Side-chain changes in a nanobody designed against a DUF1540 protein

A loop methionine, ringed by binder side chains, marked the site chosen on the target, a DUF1540 domain-containing protein from Bacillota. Binding was never measured; all structures and outcomes described here were computed predictions.

Target sequence: MNDLACGVKSCAYNESNCCKREGIKVDGAMAENSASTCCSSFCECGSPRVTSACECEPKRVTNIICDAVKCRYNEDKNCTAKHVDVTGSHAMIASETECATFVGR

Starting nanobody (VHH): QVQLVESGGGLVQAGGSLRLSCAASGSISSIFVEGWYRQAPGKERELVAAIKVALGTTYYADSVKGRFTISRDNAKNTVYLQMNSLKPEDTAVYYCAAALYGAPSPYWGQGTQVTVSS

Structure prediction before any mutation:
């Protein structure tokens, strides 16, 4: 579980920089930098109708499963970073997002 | 679910140029990064260049920066690696690779040999 700040305003699950999902997936099997990652849990606005279950603060905790195995925070597909930023505020598809916290080993 | 076919390899003298191509077919809408790895005899496979399909953001290994350029033709679903100022150290089998949403490992092409003679 990680403290997540999500800047992807176009995501249906984004509310006040928090994610309404209990977990997200970060893809990046080829990633050597943050730009080659993405949040594959992204869903463009207009998909599932979510009821508010979240008042977002910087302390929101989200489960993160990550395929970016070259990231220093990746341990067995789990993220060990204390704070994770996902960016791509105008994303229309998942590949326009990225994990900005990625650091190469 | 995705097939990647490389072409353009061959023998070239040091200082020369080659252009590699990789045509993708199948479930291509699932691809979010494409790129090129290389493997020299007795060495580990290393990522050379990658491109994020939607944004065009690129990555290059330090050993090839300024000499190699990756690009993509979205209409043809083809990624290219322009290799300039080639060195004997660039001699390797070059593999096209793709990262797909949800896939924990890249998909691979069959490889194309690049040989740089001094």
């Amino acid at each position: 579980m990680n403290d997540l700040a999500c800047g992807v305003k176009s995501c249906a699950y984004n509310e006040s920089n928090c994610c309404k999902r209990e977990g997200i997936k970060v893809d990046g099997a080829m990633a050597e930098n943050s730009a080659s990652t993405c949040c594959s849990s992204f869903c463009e606005c207009g998909s599932p109708r979510v009821t508010s279950a979240c008042e977002c603060e910087p302390k929101r905790v989200t489960n993160i499963i990550c395929d970016a195995v070259k990231c220093r925070y990746n341990e067995d597909k789990n993220c060990t970073a204390k704070h994770v930023d996902v960016t791509g505020s105008h994303a229309m598809i998942a590949s326009e997002t990225e994990c900005a916290t990625f650091v190469g080993r | 679910q995705v097939q990647l076919v490389e072409s353009g390899g061959g023998l070239v003298q040091a200082g020369g140029s080659l252009r590699l191509s990789c045509a993708a077919s199948g479930s291509i809408s699932s691809i979010f990064v494409e790129g090129w790895y290389r493997q020299a005899p007795g060495k580990e496979r290393e990522l050379v260049a990658a491109i994020k399909v939607a944004l065009g953001t690129t990555y290059y290994a330090d050993s090839v920066k300024g000499r190699f350029t990756i690009s993509r033709d979205n209409a043809k679903n083809t990624v290219y690696l322009q290799m300039n100022s080639l060195k004997p150290e660039d001699t390797a089998v070059y593999y096209c690779a793709a990262a797909l949403y949800g896939a924990p490992s890249p998909y691979w092409g069959q490889g194309t040999q690049v040989t740089v003679s001094s």

Residues were numbered sequentially along each chain, without an antibody numbering scheme. In the starting model, target Met30 lay against binder Val33 (CDR1), Tyr37 (framework), and Ala97, Ala99 and Pro106 (CDR3). CDR2 faced target Glu32, Ala35 and the short helix from Ala94 to Glu96. Each round changed the best design so far, called the template.

Round 1. Y101I replaced a CDR3 tyrosine that lay against target Cys38, Ala94 and Ser95 and hydrogen-bonded to Ser95. The change was predicted to improve affinity and was carried forward. Ile101 only grazed target Asp27, Cys38, Ser40 and Ala94. Binder Tyr59 gained contact with target Asn33, while CDR2 lost its packing against target Ile93 and Ser95. These sparser contacts did not explain the gain, but the tyrosine's hydrogen bonds appeared dispensable.

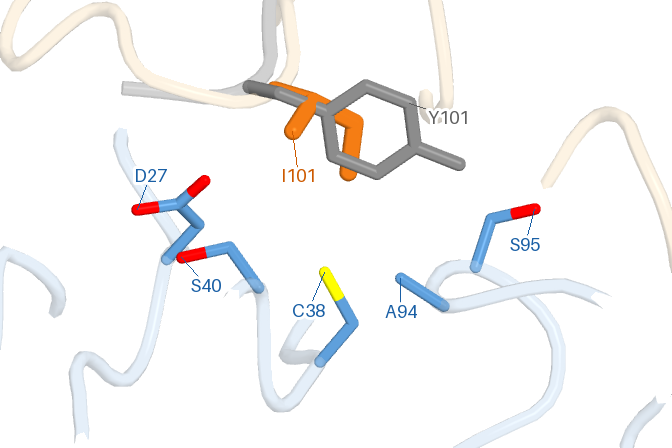
Y101I, with the old side chain in gray, the new one in orange, and target Asp27, Cys38, Ser40, Ala94 and Ser95 in blue. Here and below, any dashes link polar atoms that lie close in one sampled model; the text counts only contacts that most of the models share.

Round 2. A98I and G102L changed a CDR3 alanine at the fringe of target Met30 and a glycine whose backbone hydrogen-bonded to target Asp27. Their computed effect was to lower affinity sharply, and the template stood. The binder could no longer be placed reliably. Leucine may have disfavored a backbone shape available to glycine, although neither change was tested alone.

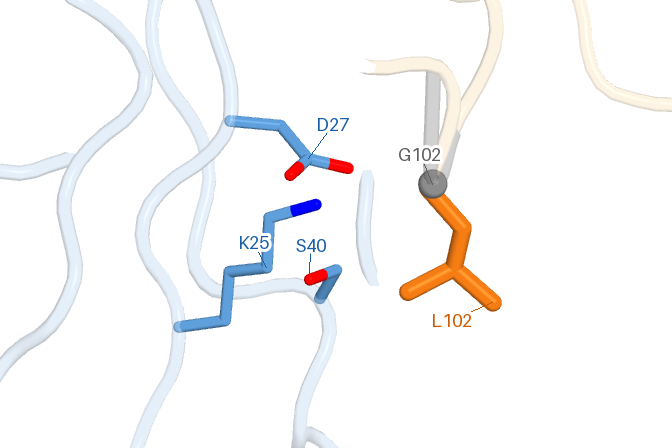
G102L beside target Lys25, Asp27 and Ser40.

Round 3. L55F put an aromatic ring in place of a CDR2 leucine that rested on target Glu96. With this change, affinity was expected to stay about the same, so the template was retained. Phe55 also rested on Glu96, now joined by binder Ala54, and binder Ile101 settled against target Ser40. Either side chain could apparently cover the glutamate in this background.

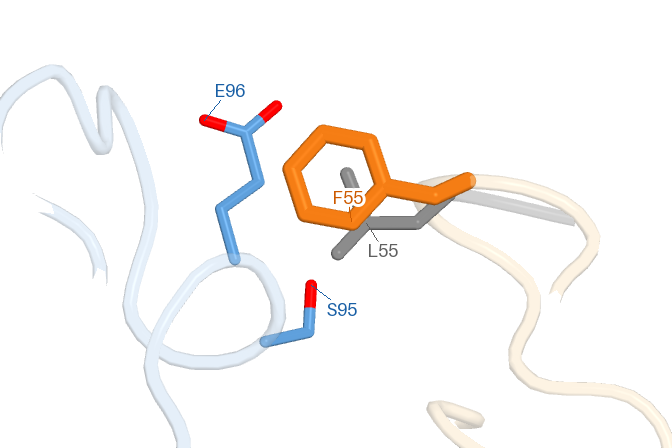
L55F with target Ser95 and Glu96.

Round 4. K52T shortened a CDR2 lysine that touched target Ala35 and hydrogen-bonded to the backbone of target Ala35, Thr37, Ser95 and Thr97; S105E changed a CDR3 serine that brushed target Ala29. Predicted binding was better than that of the template, and both changes were adopted. Thr52 kept only the packing against Ala35, Glu105 remained peripheral, and binder Leu55 left target Glu96. The cost of burying a charged lysine may have outweighed its hydrogen bonds, but credit could not be assigned to either change.

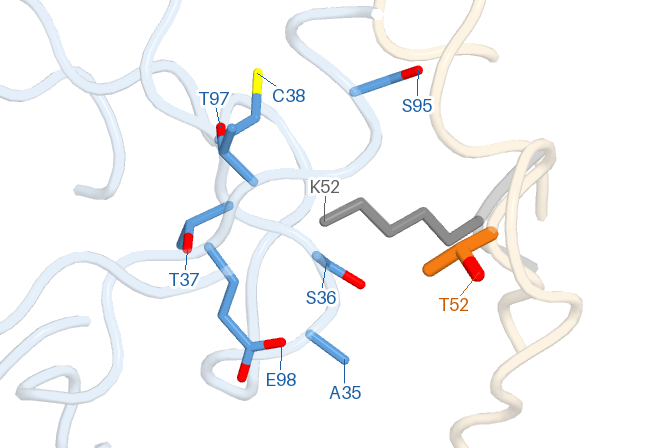
K52T among target Ala35 to Cys38, Ser95, Thr97 and Glu98.

Round 5. F32Y added a hydroxyl to a CDR1 ring lying across target Asp27, Thr37, Cys38 and Ser95, and E34T replaced a glutamate in marginal contact with target Met30. The pair left predicted affinity essentially as it was and was not kept. Tyr32 hydrogen-bonded to the backbone of target Gly28 and Ala29 but lost Thr37, while Thr34 stayed marginal. The new bonds may only have repaid the cost of removing water from the hydroxyl.

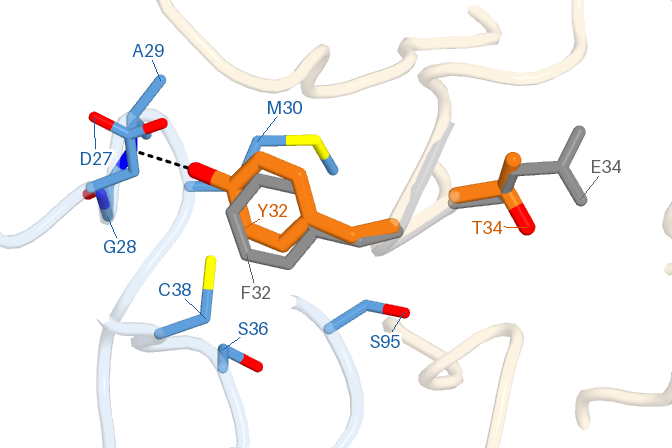
F32Y and E34T with target Asp27 to Met30, Ser36, Cys38 and Ser95.

Round 6. A97K and P106A altered two CDR3 residues bordering target Met30, the proline also touching target Ala29. In the model, they lowered affinity greatly and were discarded. No dependable complex emerged. A long, charged side chain probably suited the methionine's nonpolar surroundings poorly, and losing the proline ring could also have loosened the loop.

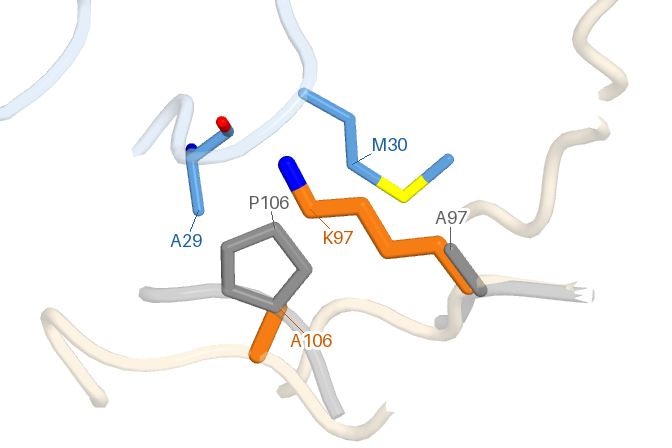
A97K and P106A laid onto the template's pose, with target Ala29 and Met30.

Round 7. T52Y enlarged the threonine resting on target Ala35, and L100N made polar a CDR3 leucine that skimmed target Asp27. Given these changes, affinity was expected to decrease steeply, and neither was retained. The binder's position became uncertain. A rigid ring may not have fitted where threonine or flexible lysine had, though Asn100 could also have contributed.

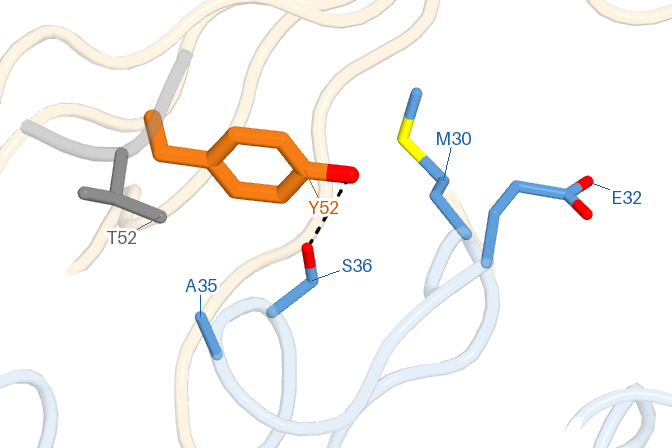
T52Y near target Met30, Glu32, Ala35 and Ser36.

Round 8. G35K and G102T gave side chains to two binder glycines, one in CDR1 just reaching target Met30, the other bonded through its backbone to target Asp27. Modelled binding was far worse than that of the template, which stayed in place. There was no trustworthy arrangement to inspect. Crowding near the methionine and strain in CDR3 were both plausible causes.

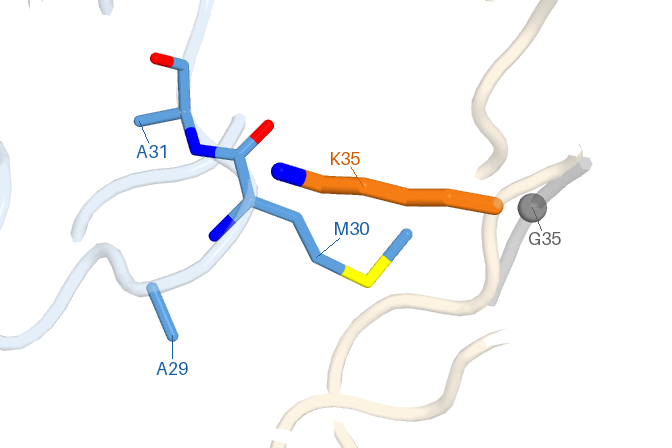
G35K superimposed on the template's pose, beside target Ala29, Met30 and Ala31.

Round 9. G35R, made alone, replaced the same CDR1 glycine at the edge of target Met30. It was predicted to weaken affinity severely and was rejected. Again the binder had no well-defined placement. The glycine's slight contact probably reflected a tight space beside the methionine, with no room for a long, positively charged side chain.

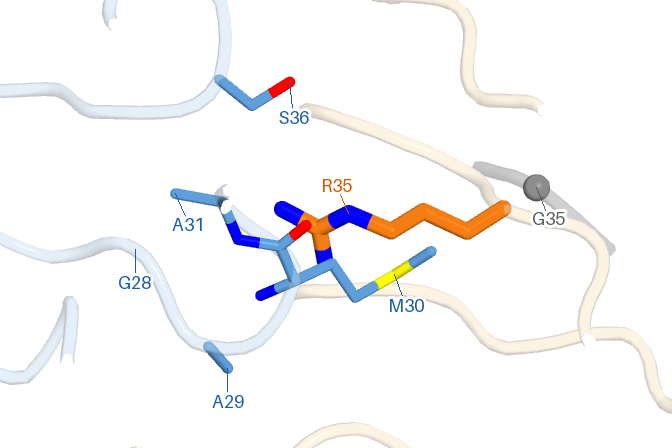
G35R laid onto the template's pose, with target Gly28 to Ala31 and Ser36.

Round 10. E34T and L55F revisited the glutamate that grazed target Met30 and the leucine that, since round 4, had lacked any steady target contact. Together they raised predicted affinity, and both entered the template. Thr34 still hardly met Met30, whereas Phe55 restored packing against target Glu96. The ring may have become useful once leucine no longer reached that residue. Removing a negative charge near an acidic site could also have helped, and the two effects were not separated.

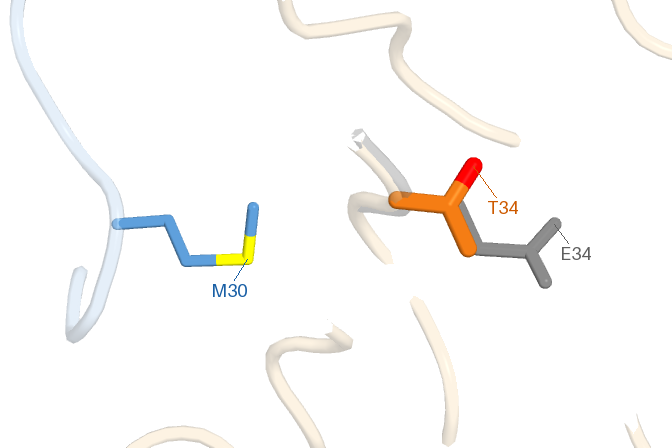
E34T beside target Met30.

Round 11. T58N and A98F changed residues in faint contact with target Asn33 and Met30, respectively. With this pair, affinity was expected to decrease, and the template was unchanged. Both new side chains remained at the margin, and binder Ile101 gained contact with target Ala94. The contacts offered no explanation for the loss.

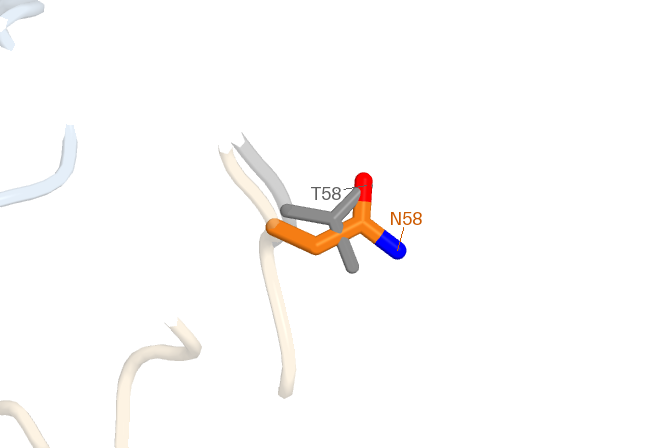
T58N, with no target residue close enough to be drawn.

Round 12. V33A trimmed the CDR1 valine seated against target Met30 and Ser36, while A98R put a charge at a position that scarcely reached Met30. Computed binding fell far below that of the template, and both changes were dropped. The complex could not be modelled with confidence. Lost cover for the methionine, a poorly accommodated arginine, or both may have been responsible.

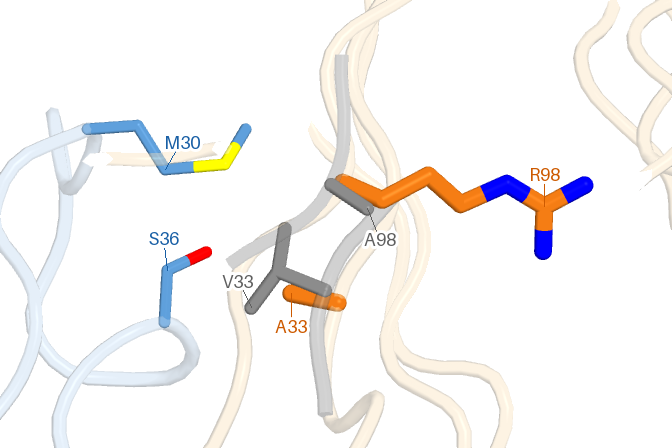
V33A and A98R with target Met30 and Ser36.

Round 13. T57S removed a methyl group from a CDR2 threonine lying against target Ala35. The change left predicted affinity about as it was and was not adopted. Ser57 made only glancing contact with Ala35, suggesting that the methyl's packing had contributed little.

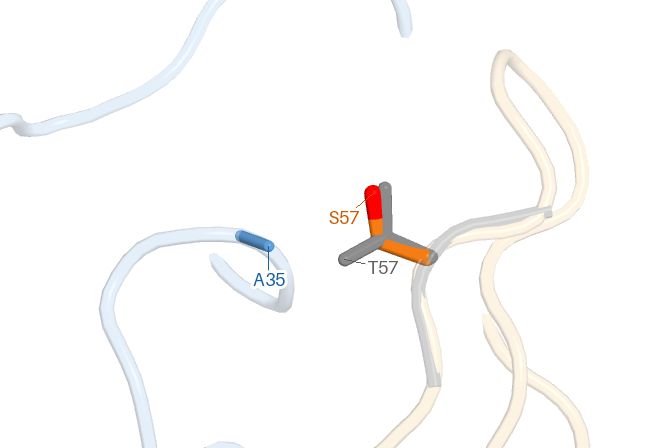
T57S beside target Ala35.

Round 14. V33I added one carbon to the valine that met target Met30 and Ser36. Its modelled effect was a large drop in affinity, so valine was kept. Ile33 touched the same residues, but binder Thr52 lost its packing against target Ala35. The extra bulk may have propped the surfaces apart, disturbing the fit of neighboring CDR2.

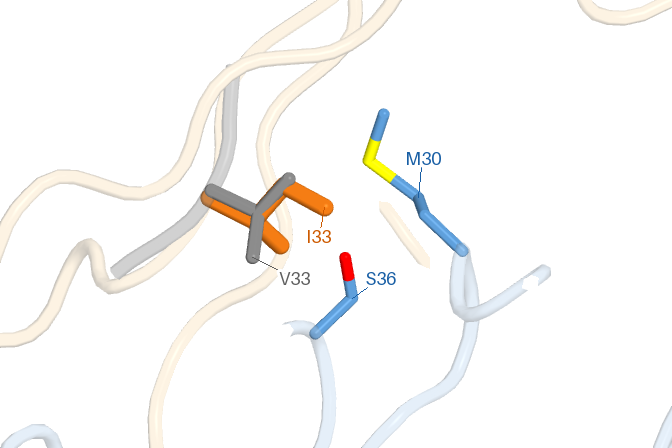
V33I with target Met30 and Ser36.

Round 15. V33L placed leucine at that same contact with target Met30 and Ser36, and A98S added a hydroxyl at the fringe of Met30. In this case affinity was expected to decrease, and the template stood. The changed positions kept their contacts and binder Ile101 gained target Ala94, but binder Phe32, Thr52 and Pro106 lost target Thr37, Ala35 and Ala29, respectively. A larger residue 33 may again have unsettled the fit, although the serine's part was unknown.

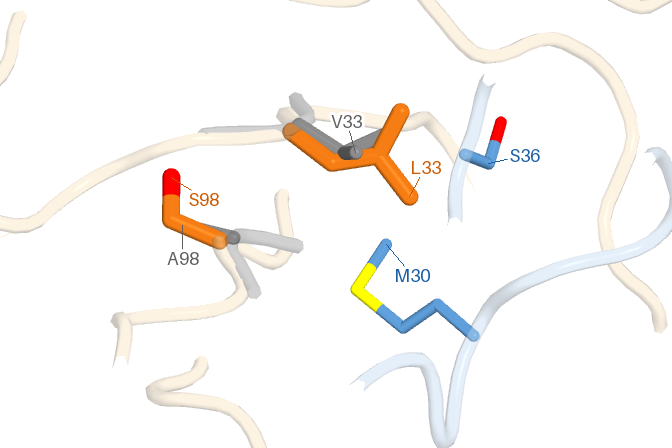
V33L and A98S near target Met30 and Ser36.

Round 16. F32I removed the ring spanning target Asp27, Thr37, Cys38 and Ser95, and T52S trimmed the threonine on target Ala35. Predicted binding was much poorer than that of the template, and neither change was kept. Ile32 reached only target Ser36 and Cys38. Ser52 still lay against Ala35 and hydrogen-bonded to its backbone, and binder Phe55 also reached that alanine. Loss of the broad aromatic face seemed the likelier cause, though it was not isolated.

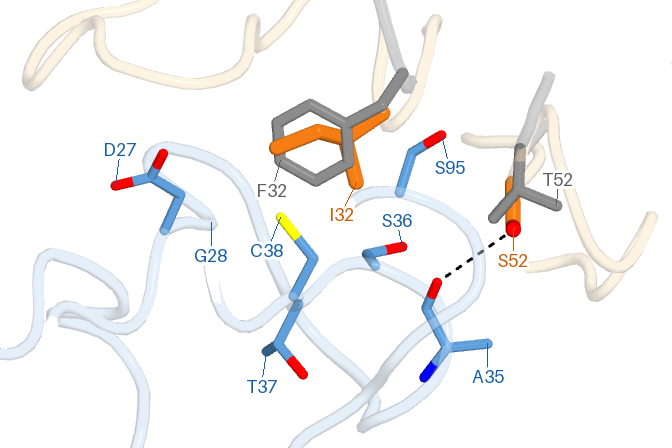
F32I and T52S among target Asp27, Gly28, Ala35 to Cys38 and Ser95.

Round 17. T52I made the residue facing target Ala35 larger and nonpolar, while T58N changed the threonine that brushed target Asn33. The pair was predicted to weaken affinity greatly and was set aside. No reliable binding geometry was found. Because the complex had survived T58N in round 11, suspicion fell mainly on Ile52, which added branched bulk and could offer no side-chain hydrogen bond.

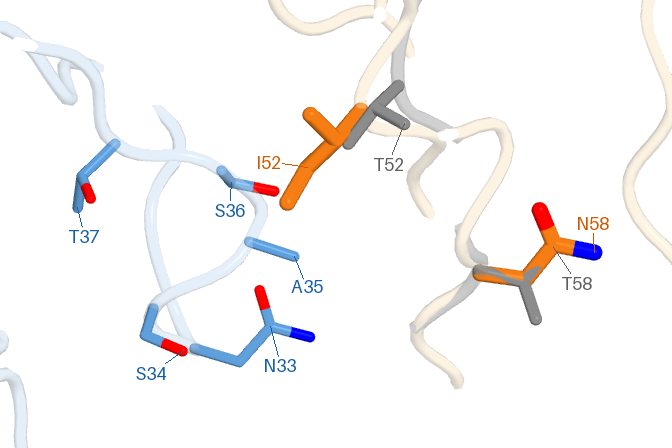
T52I and T58N overlaid on the template's pose, with target Asn33 to Thr37.

Round 18. A99L enlarged a CDR3 alanine that lay against target Met30. It lowered computed affinity, and alanine was retained. Leu99 spread across target Gly28, Ala29 and Met30, and binder Ile101 gained target Ala94, but binder Pro106 lost Ala29. The leucine may have won its contacts by displacing a better-fitting neighbor.

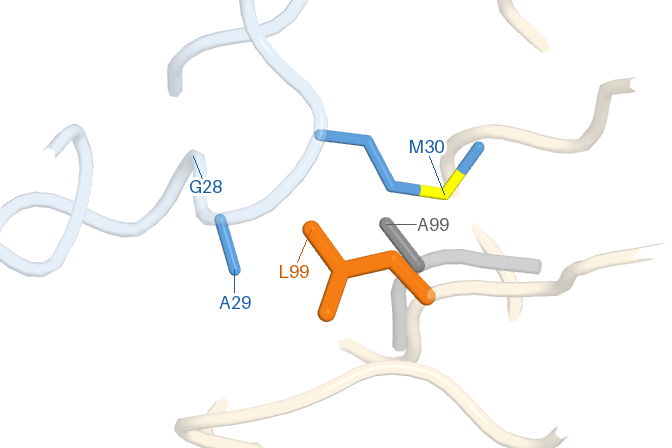
A99L with target Gly28, Ala29 and Met30.

Round 19. F55W enlarged the ring on target Glu96, and P106G removed the proline covering target Ala29 and Met30. With these changes, affinity was expected to fall sharply, and the template was kept. Trp55 stayed on Glu96, whereas Gly106 only grazed Ala29. Lost methionine packing and a more flexible CDR3 were the likelier causes, although a cost from tryptophan could not be excluded.

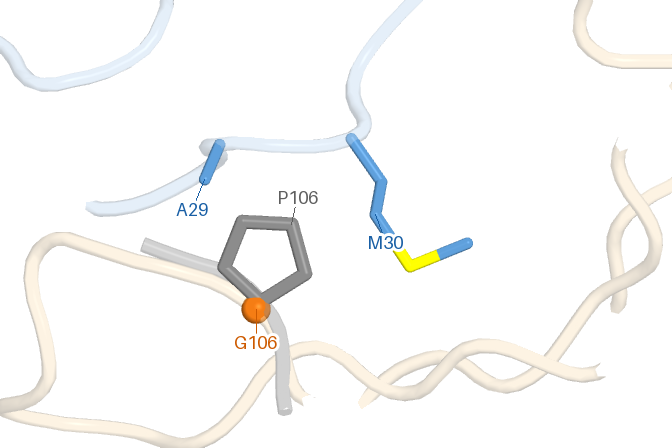
P106G beside target Ala29 and Met30.

The best design was the template from round 10, carrying E34T, K52T, L55F, Y101I and S105E. It was predicted to bind far better than the starting nanobody, with a confidently modelled interface.

Final sequence: QVQLVESGGGLVQAGGSLRLSCAASGSISSIFVTGWYRQAPGKERELVAAITVAFGTTYYADSVKGRFTISRDNAKNTVYLQMNSLKPEDTAVYYCAAALIGAPEPYWGQGTQVTVSS

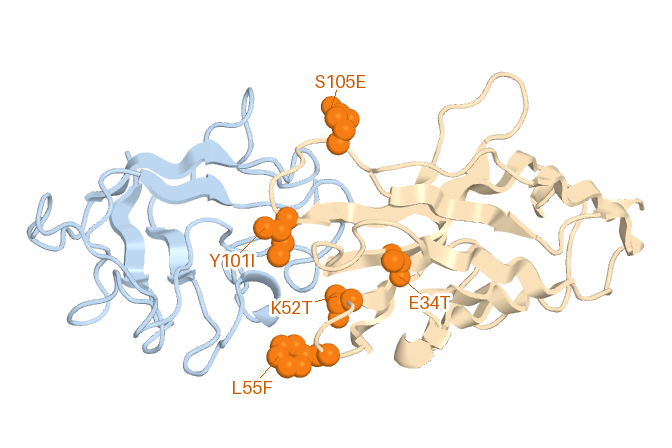
The whole final complex, with the target in pale blue, the binder in pale orange, and side chains differing from the start as orange spheres.

Overall, the predictions favored a snug, largely nonpolar pocket for target Met30, formed by binder Val33, Tyr37, Ala97, Ala99 and Pro106, with Gly35 leaving room beside it. Enlarging residue 33 or 99, or placing arginine at 35, was unfavorable even alone. They also favored keeping an aromatic ring at binder position 32, Gly102 for its backbone bond to target Asp27, and Ala98, although the evidence for these, as for Ala97 and Pro106, came from paired changes. Binder Tyr37 was never varied, nor were Leu47 and Tyr59, which covered target Glu32.

The predicted gains came from around this pocket. The preferred combination set binder Thr52 against target Ala35, Phe55 against target Glu96 and Ile101 against target Ser40, with Thr34 and Glu105 at the margins. Extra hydrogen bonds or contacts were no guarantee of better predicted binding. The models argued against added bulk or positive charge near the methionine, bulky hydrophobic residues at position 52, and replacing Gly102 or Pro106 in CDR3.